Single and paired changes in a minibinder against a bacterial UPF0303 protein

The target is the bacterial UPF0303 protein SAMN04489732_123140.

Target sequence: MTTATELLEQEGRLTFTRFDNETALALGEHLLAAARARSLPVTISVRRNGQRLFHAALPGTSADNDAWIERKSRVVDRYGHSSFLVGTQFREKGSSFEADSRLDPDLYAAHGGVFPVIVAGVGPIGTVGVSGLPQADDHAFVVEQLASFLAG

Starting binder sequence: MTLEERLRQLQERLARLFYEMDDAVEELGLIKHRKSAGAKARKRELRRAKRRLRREMAVTRRQIAETEQAIAA

The two are predicted to dock like this:
């Protein structure tokens, strides 16, 4: 199982120098193209400072995917870490986010799939994520696409 | 195997069980409104898996508590 240390190292590597509206659109389009090429049944979301900058829902998704993205995004906004990292931190302490966070499970879900948009020298300012696959696969897809987007 | 090593192994097992429960909960939530025979069968499978996971978590928690007590003695 991927460790919290490994997940934290991802956040140190996957950072932006700037994140304006054009960058957010390009990132969303990058995710969308990859998801379509693989026929993934995912909903994609990019947000910055509370503004929805990109949202696309592929076949096989529903309003439930939107709800899951919002719950995961609230975790990222609250903790400043990916929703997978937060969930993993609780599990490594012998508990779960639902058991010990004291947060409303209708509003927060520490399942993998949403990653912080981190600007170097500033910190997290937004979220990028997907919903529709098992949580580790949602997380891995986002990380893979961030890495390719930032590399080139 | 030392008691500390056993404790670490039990804690890793509990973390895996929580992880499996998370996956079951998310999938069940994503298909809850689907009405097909396939979806209904899958929901039954997921509910059974959740019950099994709860039982296994309870056993693992007792084993952790017993091991912690043995270390403290």

All structures and effects on binding here are a prediction model's estimates, presumably reasonable but not measured.

The first mutant carries E26S. Glu26, on the binder's first helix, lies against target Trp68 and His111 and forms a salt bridge with Lys72, close to the like-charged Asp138. Predicted affinity decreases sharply, and the starting design remains the parent, the best design so far. No reliable bound arrangement emerges. Serine probably lacks both the reach and the charge this site needs.

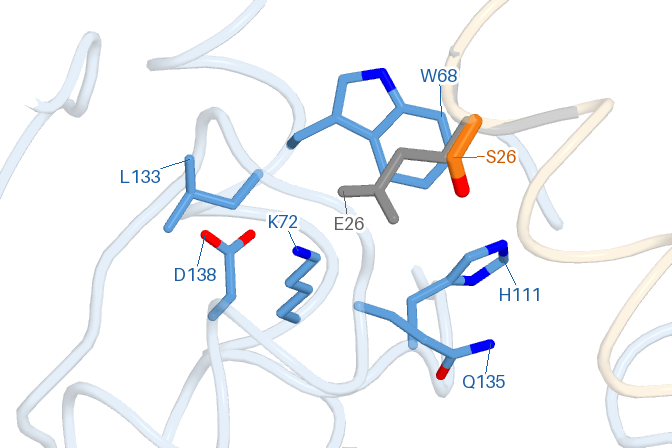
E26S overlaid on the parent's pose, with the old side chain gray, the new one orange, and target residues including Trp68, Lys72 and His111 blue. The close-ups each come from a single predicted structure, whose polar contacts are dashed; the text follows the consensus of the predictions, so the two can differ.

D22H replaces an aspartate that pairs with target Arg91, rests against His111 and makes a backbone hydrogen bond with it. The calculation strongly disfavors this change and cannot place the binder with confidence. A mostly neutral ring is presumably a poor substitute for a carboxylate beside arginine.

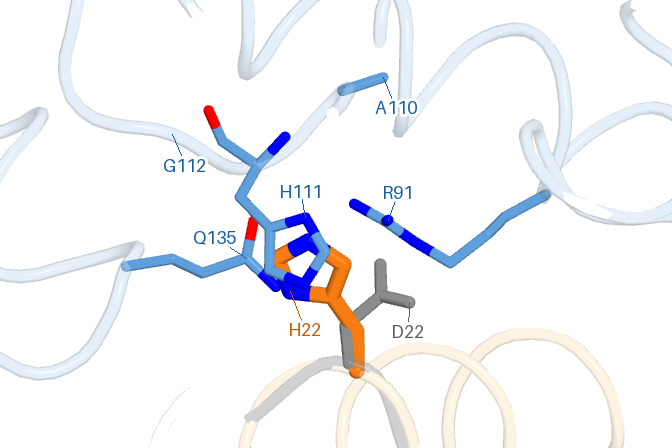
D22H overlaid on the parent's pose, near target Arg91, His111 and Gln135.

E26W puts tryptophan in place of the glutamate that meets target Trp68, Lys72 and His111. This mutant is predicted to bind far worse. Its placement is uncertain, but the indole cannot form a salt bridge and may be too bulky.

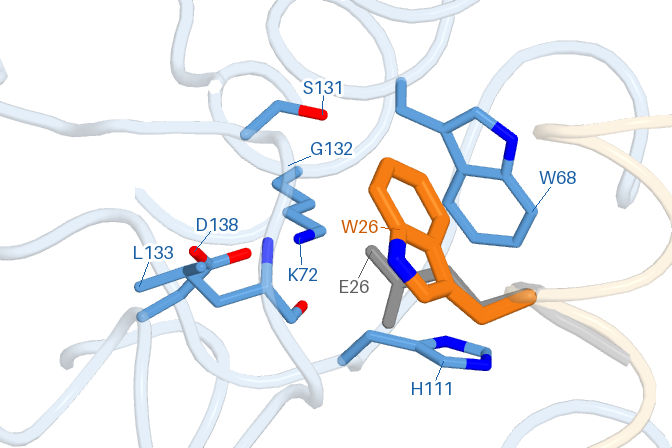
E26W overlaid on the parent's pose, near target Trp68, Lys72 and His111.

E26H exchanges the same glutamate, the partner of target Lys72, for a smaller ring. Computed binding goes down. His26 touches target Trp68, His111 and Gln135 and hydrogen bonds to Lys72. Among other shifts, binder Leu30 loses target Asp64 and Asn65. The hydrogen bond probably replaces only part of what glutamate supplies.

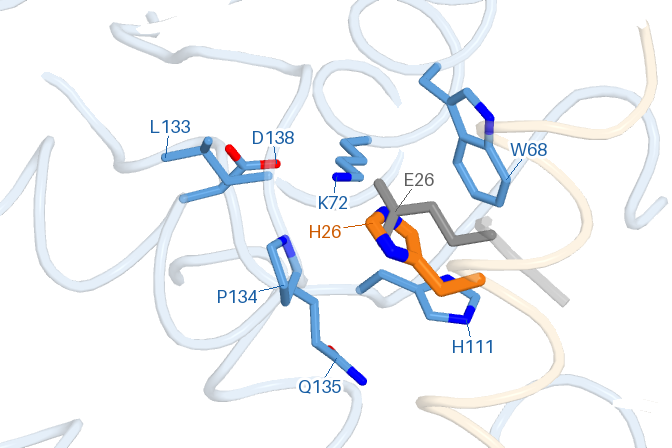
E26H with target Trp68, Lys72, His111 and Gln135.

Y19L alters a tyrosine lying against target Met1, Phe84, Arg91 and Gln135. Predicted affinity increases, and this mutant becomes the parent. Leu19 keeps the Arg91 and Gln135 contacts. Binder Asp22 now hydrogen bonds to target Gln135, and binder Asp23 reaches Pro134 and the Gln135 backbone, although some contacts with His111 are lost. The smaller side chain may let the helix settle toward Gln135.

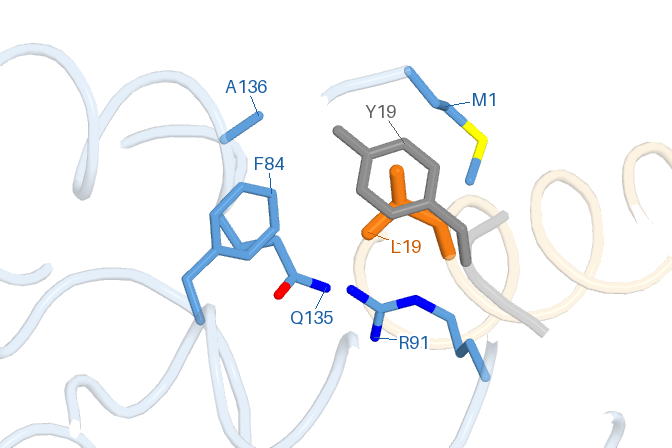
Y19L with target Met1, Phe84, Arg91 and Gln135.

D23L replaces the aspartate that now touches target Pro134 and hydrogen bonds to the Gln135 backbone. The change is predicted to diminish binding greatly, and no dependable pose is found. Leucine's side chain cannot hydrogen bond, so it may leave a target backbone group without a partner.

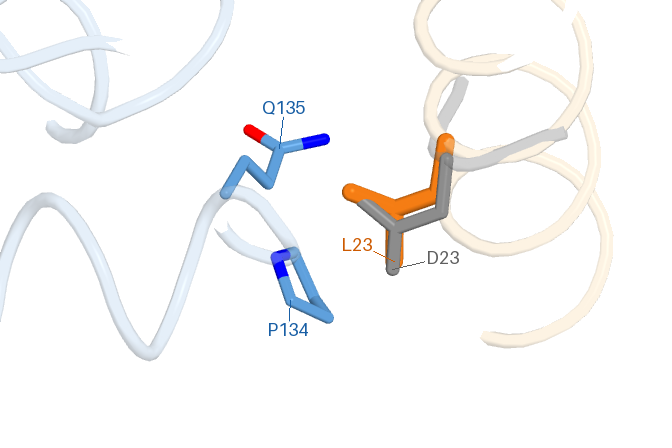
D23L overlaid on the parent's pose, beside target Pro134 and Gln135.

In R16A+L30G, the old arginine contacts target Met1, and the old leucine sits against target Asp64, Asn65 and Trp68. Computed binding goes down steeply. Ala16 only grazes Met1, and Gly30 hardly reaches Asp64. Lost packing and glycine's tendency to destabilize helices are plausible causes, though this mutant cannot separate the two changes.

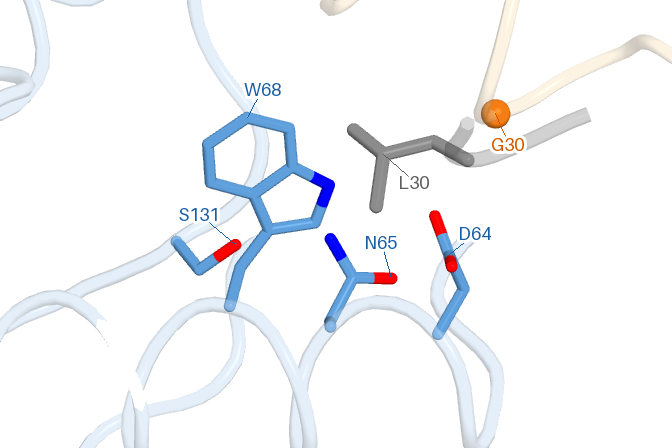
L30G with target Asp64, Asn65 and Trp68.

L19V+D22M changes two residues that both contact target Arg91 and Gln135. The aspartate also touches His111 and lies near the like-charged Glu98. The pair is heavily disfavored by the calculation, leaving the binder's position uncertain. Methionine cannot keep the salt bridge to Arg91, and valine is shorter than leucine and less suited to a helix, so either could be responsible.

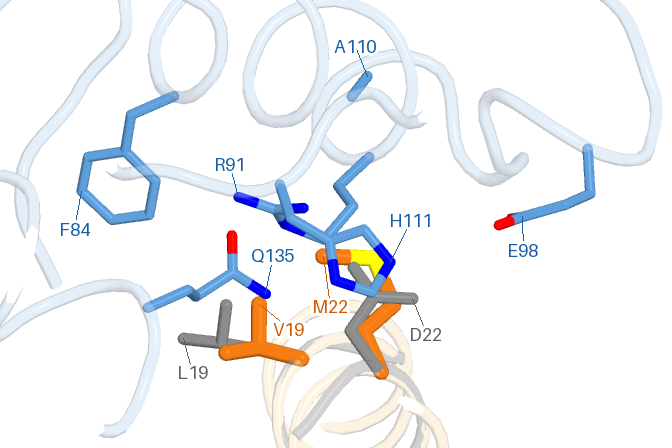
L19V+D22M overlaid on the parent's pose, near target Phe84, Arg91, His111 and Gln135.

R34E reverses the charge of a binder loop residue that hydrogen bonds to the backbone of target Gly60. Predicted affinity is essentially unchanged, and the parent is kept. Glu34 has no lasting contact with the target, which suggests that the original bond contributes little.

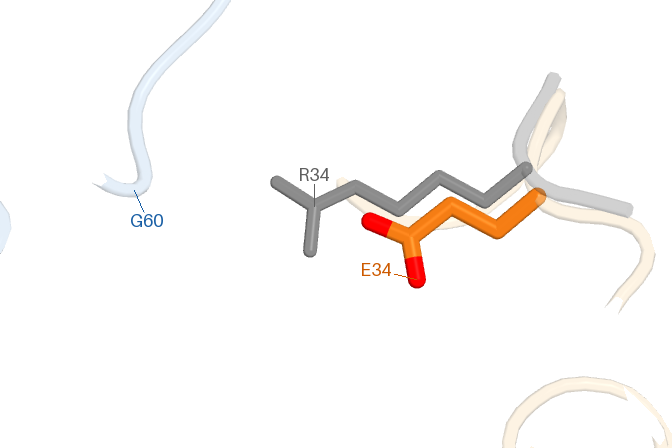
R34E with target Gly60.

E26V removes a glutamate that, in this parent, leans on target Trp68, pairs with Lys72 and hydrogen bonds to His111. The mutant is predicted to bind much worse, with no convincing pose. Short, nonpolar valine can make neither polar interaction, which probably explains the loss.

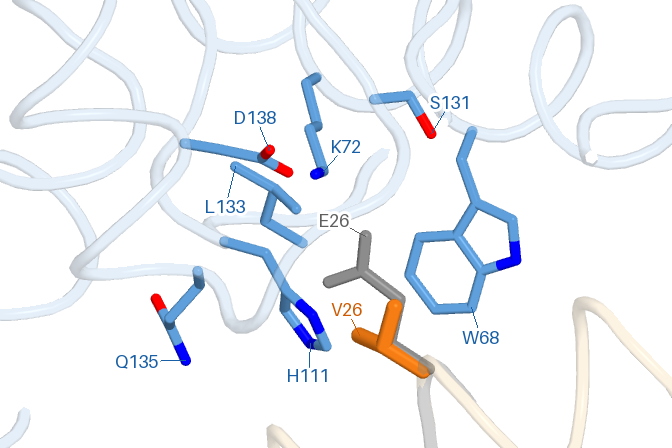
E26V overlaid on the parent's pose, near target Trp68, Lys72 and His111.

E26D keeps the charge facing target Lys72 and His111 but shortens the side chain by one methylene. Predicted affinity decreases greatly, and the binder cannot be reliably positioned. Charge alone appears insufficient: the carboxylate probably needs glutamate's length to reach its partners.

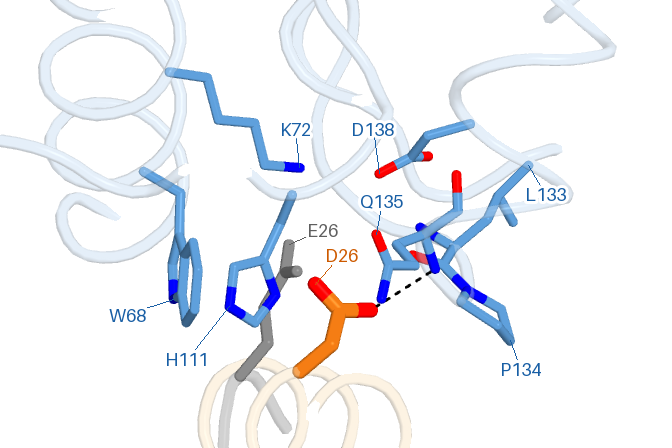
E26D with target Trp68, Lys72, His111 and Asp138.

D22E lengthens the acid that pairs with target Arg91, touches His111 and hydrogen bonds to Gln135, near Glu98. The change is predicted to boost binding and joins Y19L in the parent. Glu22 keeps those favorable contacts and is no longer close to Glu98, while binder Asp23 loses its contact with Pro134. The extra length may preserve the salt bridge with less repulsion.

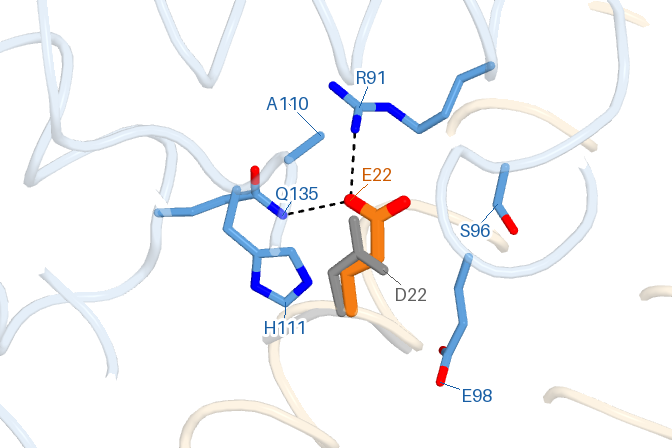
D22E with target Arg91, Glu98, His111 and Gln135.

R16Q swaps the arginine resting on target Met1 for a neutral, polar residue. Computed binding stays about level, so the change is not kept. Gln16 still touches Met1, suggesting that the positive charge is dispensable.

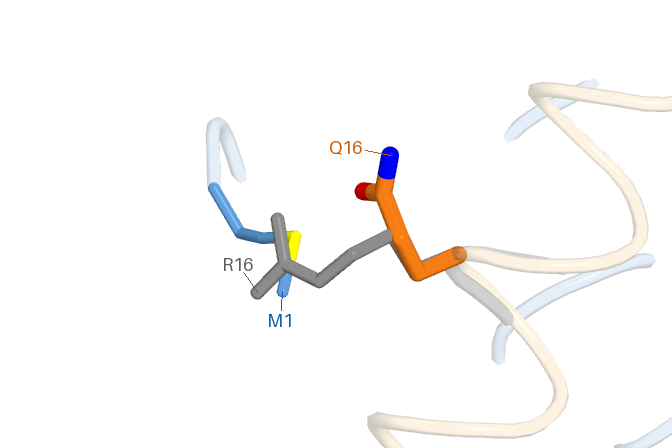
R16Q with target Met1.

R16M offers the same Met1 contact a nonpolar side chain. Predicted affinity again holds steady, and the parent keeps arginine. Met16 also lies against target Met1. This tolerance hints that L30G was the costlier half of R16A+L30G, although alanine alone is untested.

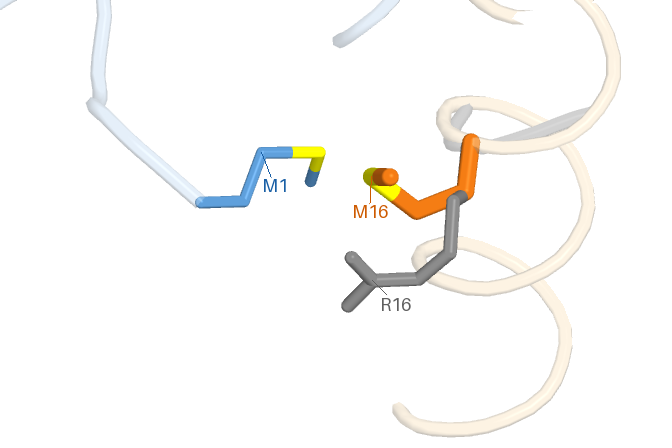
R16M with target Met1.

F18I+G29D changes a phenylalanine that contacts target Arg91, Ser95 and Ser96, and a glycine that only brushes target Asp64 and Trp68. Computed binding goes up, and both changes enter the parent. Ile18 retains the ring's contacts and adds Gly94. Asp29 lies against Trp68 and hydrogen bonds to it, despite the nearby negative charge of Asp64. Binder Asp23 regains Pro134, and Arg61, on the binder's second helix, hydrogen bonds to the Gly94 backbone. A closer fit to the Gly94 loop, the new bond to Trp68 or a steadier helix without glycine could each help, so neither change can be credited alone.

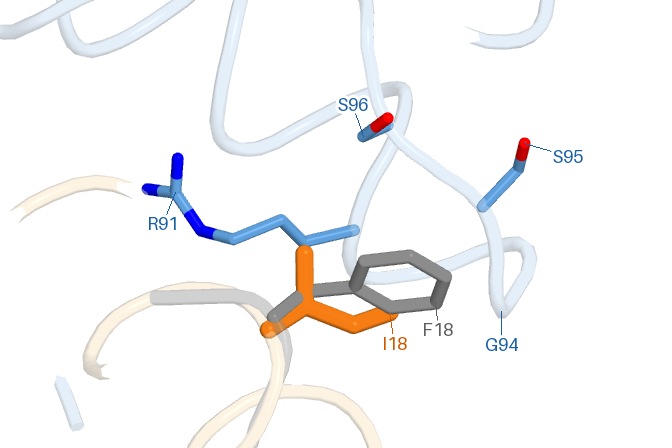
F18I with target Arg91, Gly94, Ser95 and Ser96.

L28M+A65R alters one residue on each binder helix, neither in sustained contact with the target. The mutant is predicted to bind about as well as the parent and is not carried forward. The new residues also stay off the interface. The salt bridge between binder Glu26 and target Lys72 drops out, which these contacts do not explain; glutamate's value there may extend beyond that one pairing.

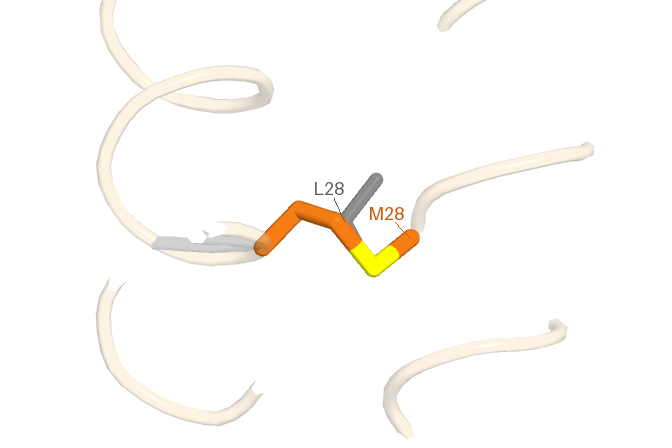
L28M, with no target residue near enough to be drawn.

The best design of the series carries F18I+Y19L+D22E+G29D. It is predicted to bind far better than the start, with a confidently modelled interface.

Final binder sequence: MTLEERLRQLQERLARLILEMEDAVEELDLIKHRKSAGAKARKRELRRAKRRLRREMAVTRRQIAETEQAIAA

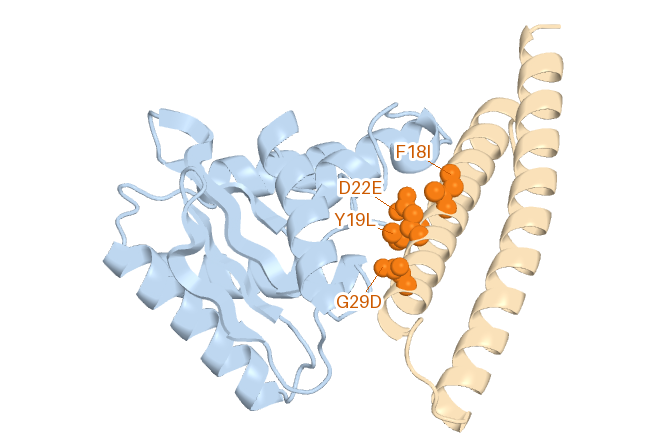
The whole final complex, with the target pale blue, the binder pale orange and the side chains that differ from the start as orange spheres.

The predictions favor a binder helix that presents well-placed acids to this target. Glutamate is preferred at position 22, facing target Arg91, His111 and Gln135, and at position 26, facing Trp68, Lys72 and His111. At both, it outranks the shorter aspartate. Position 23 favors aspartate over leucine, probably for its hydrogen bond to the target's Gln135 backbone.

Around these acids, the calculation favors medium-sized nonpolar side chains: binder Leu19 against target Met1, Arg91 and Gln135 and, judging only from paired changes, Ile18 against the Gly94 to Ser96 loop and Leu30 against Asp64, Asn65 and Trp68. Binder Asp29, favored together with Ile18, adds a hydrogen bond to target Trp68, and binder Lys32 pairs with target Asp64 in the final model. Positions 16, 28, 34 and 65 show some tolerance. The changes to avoid, by these predictions, are shortening Glu26, replacing the acids at 22, 23 or 26 with neutral residues, and stripping the side chains from 16 and 30 together.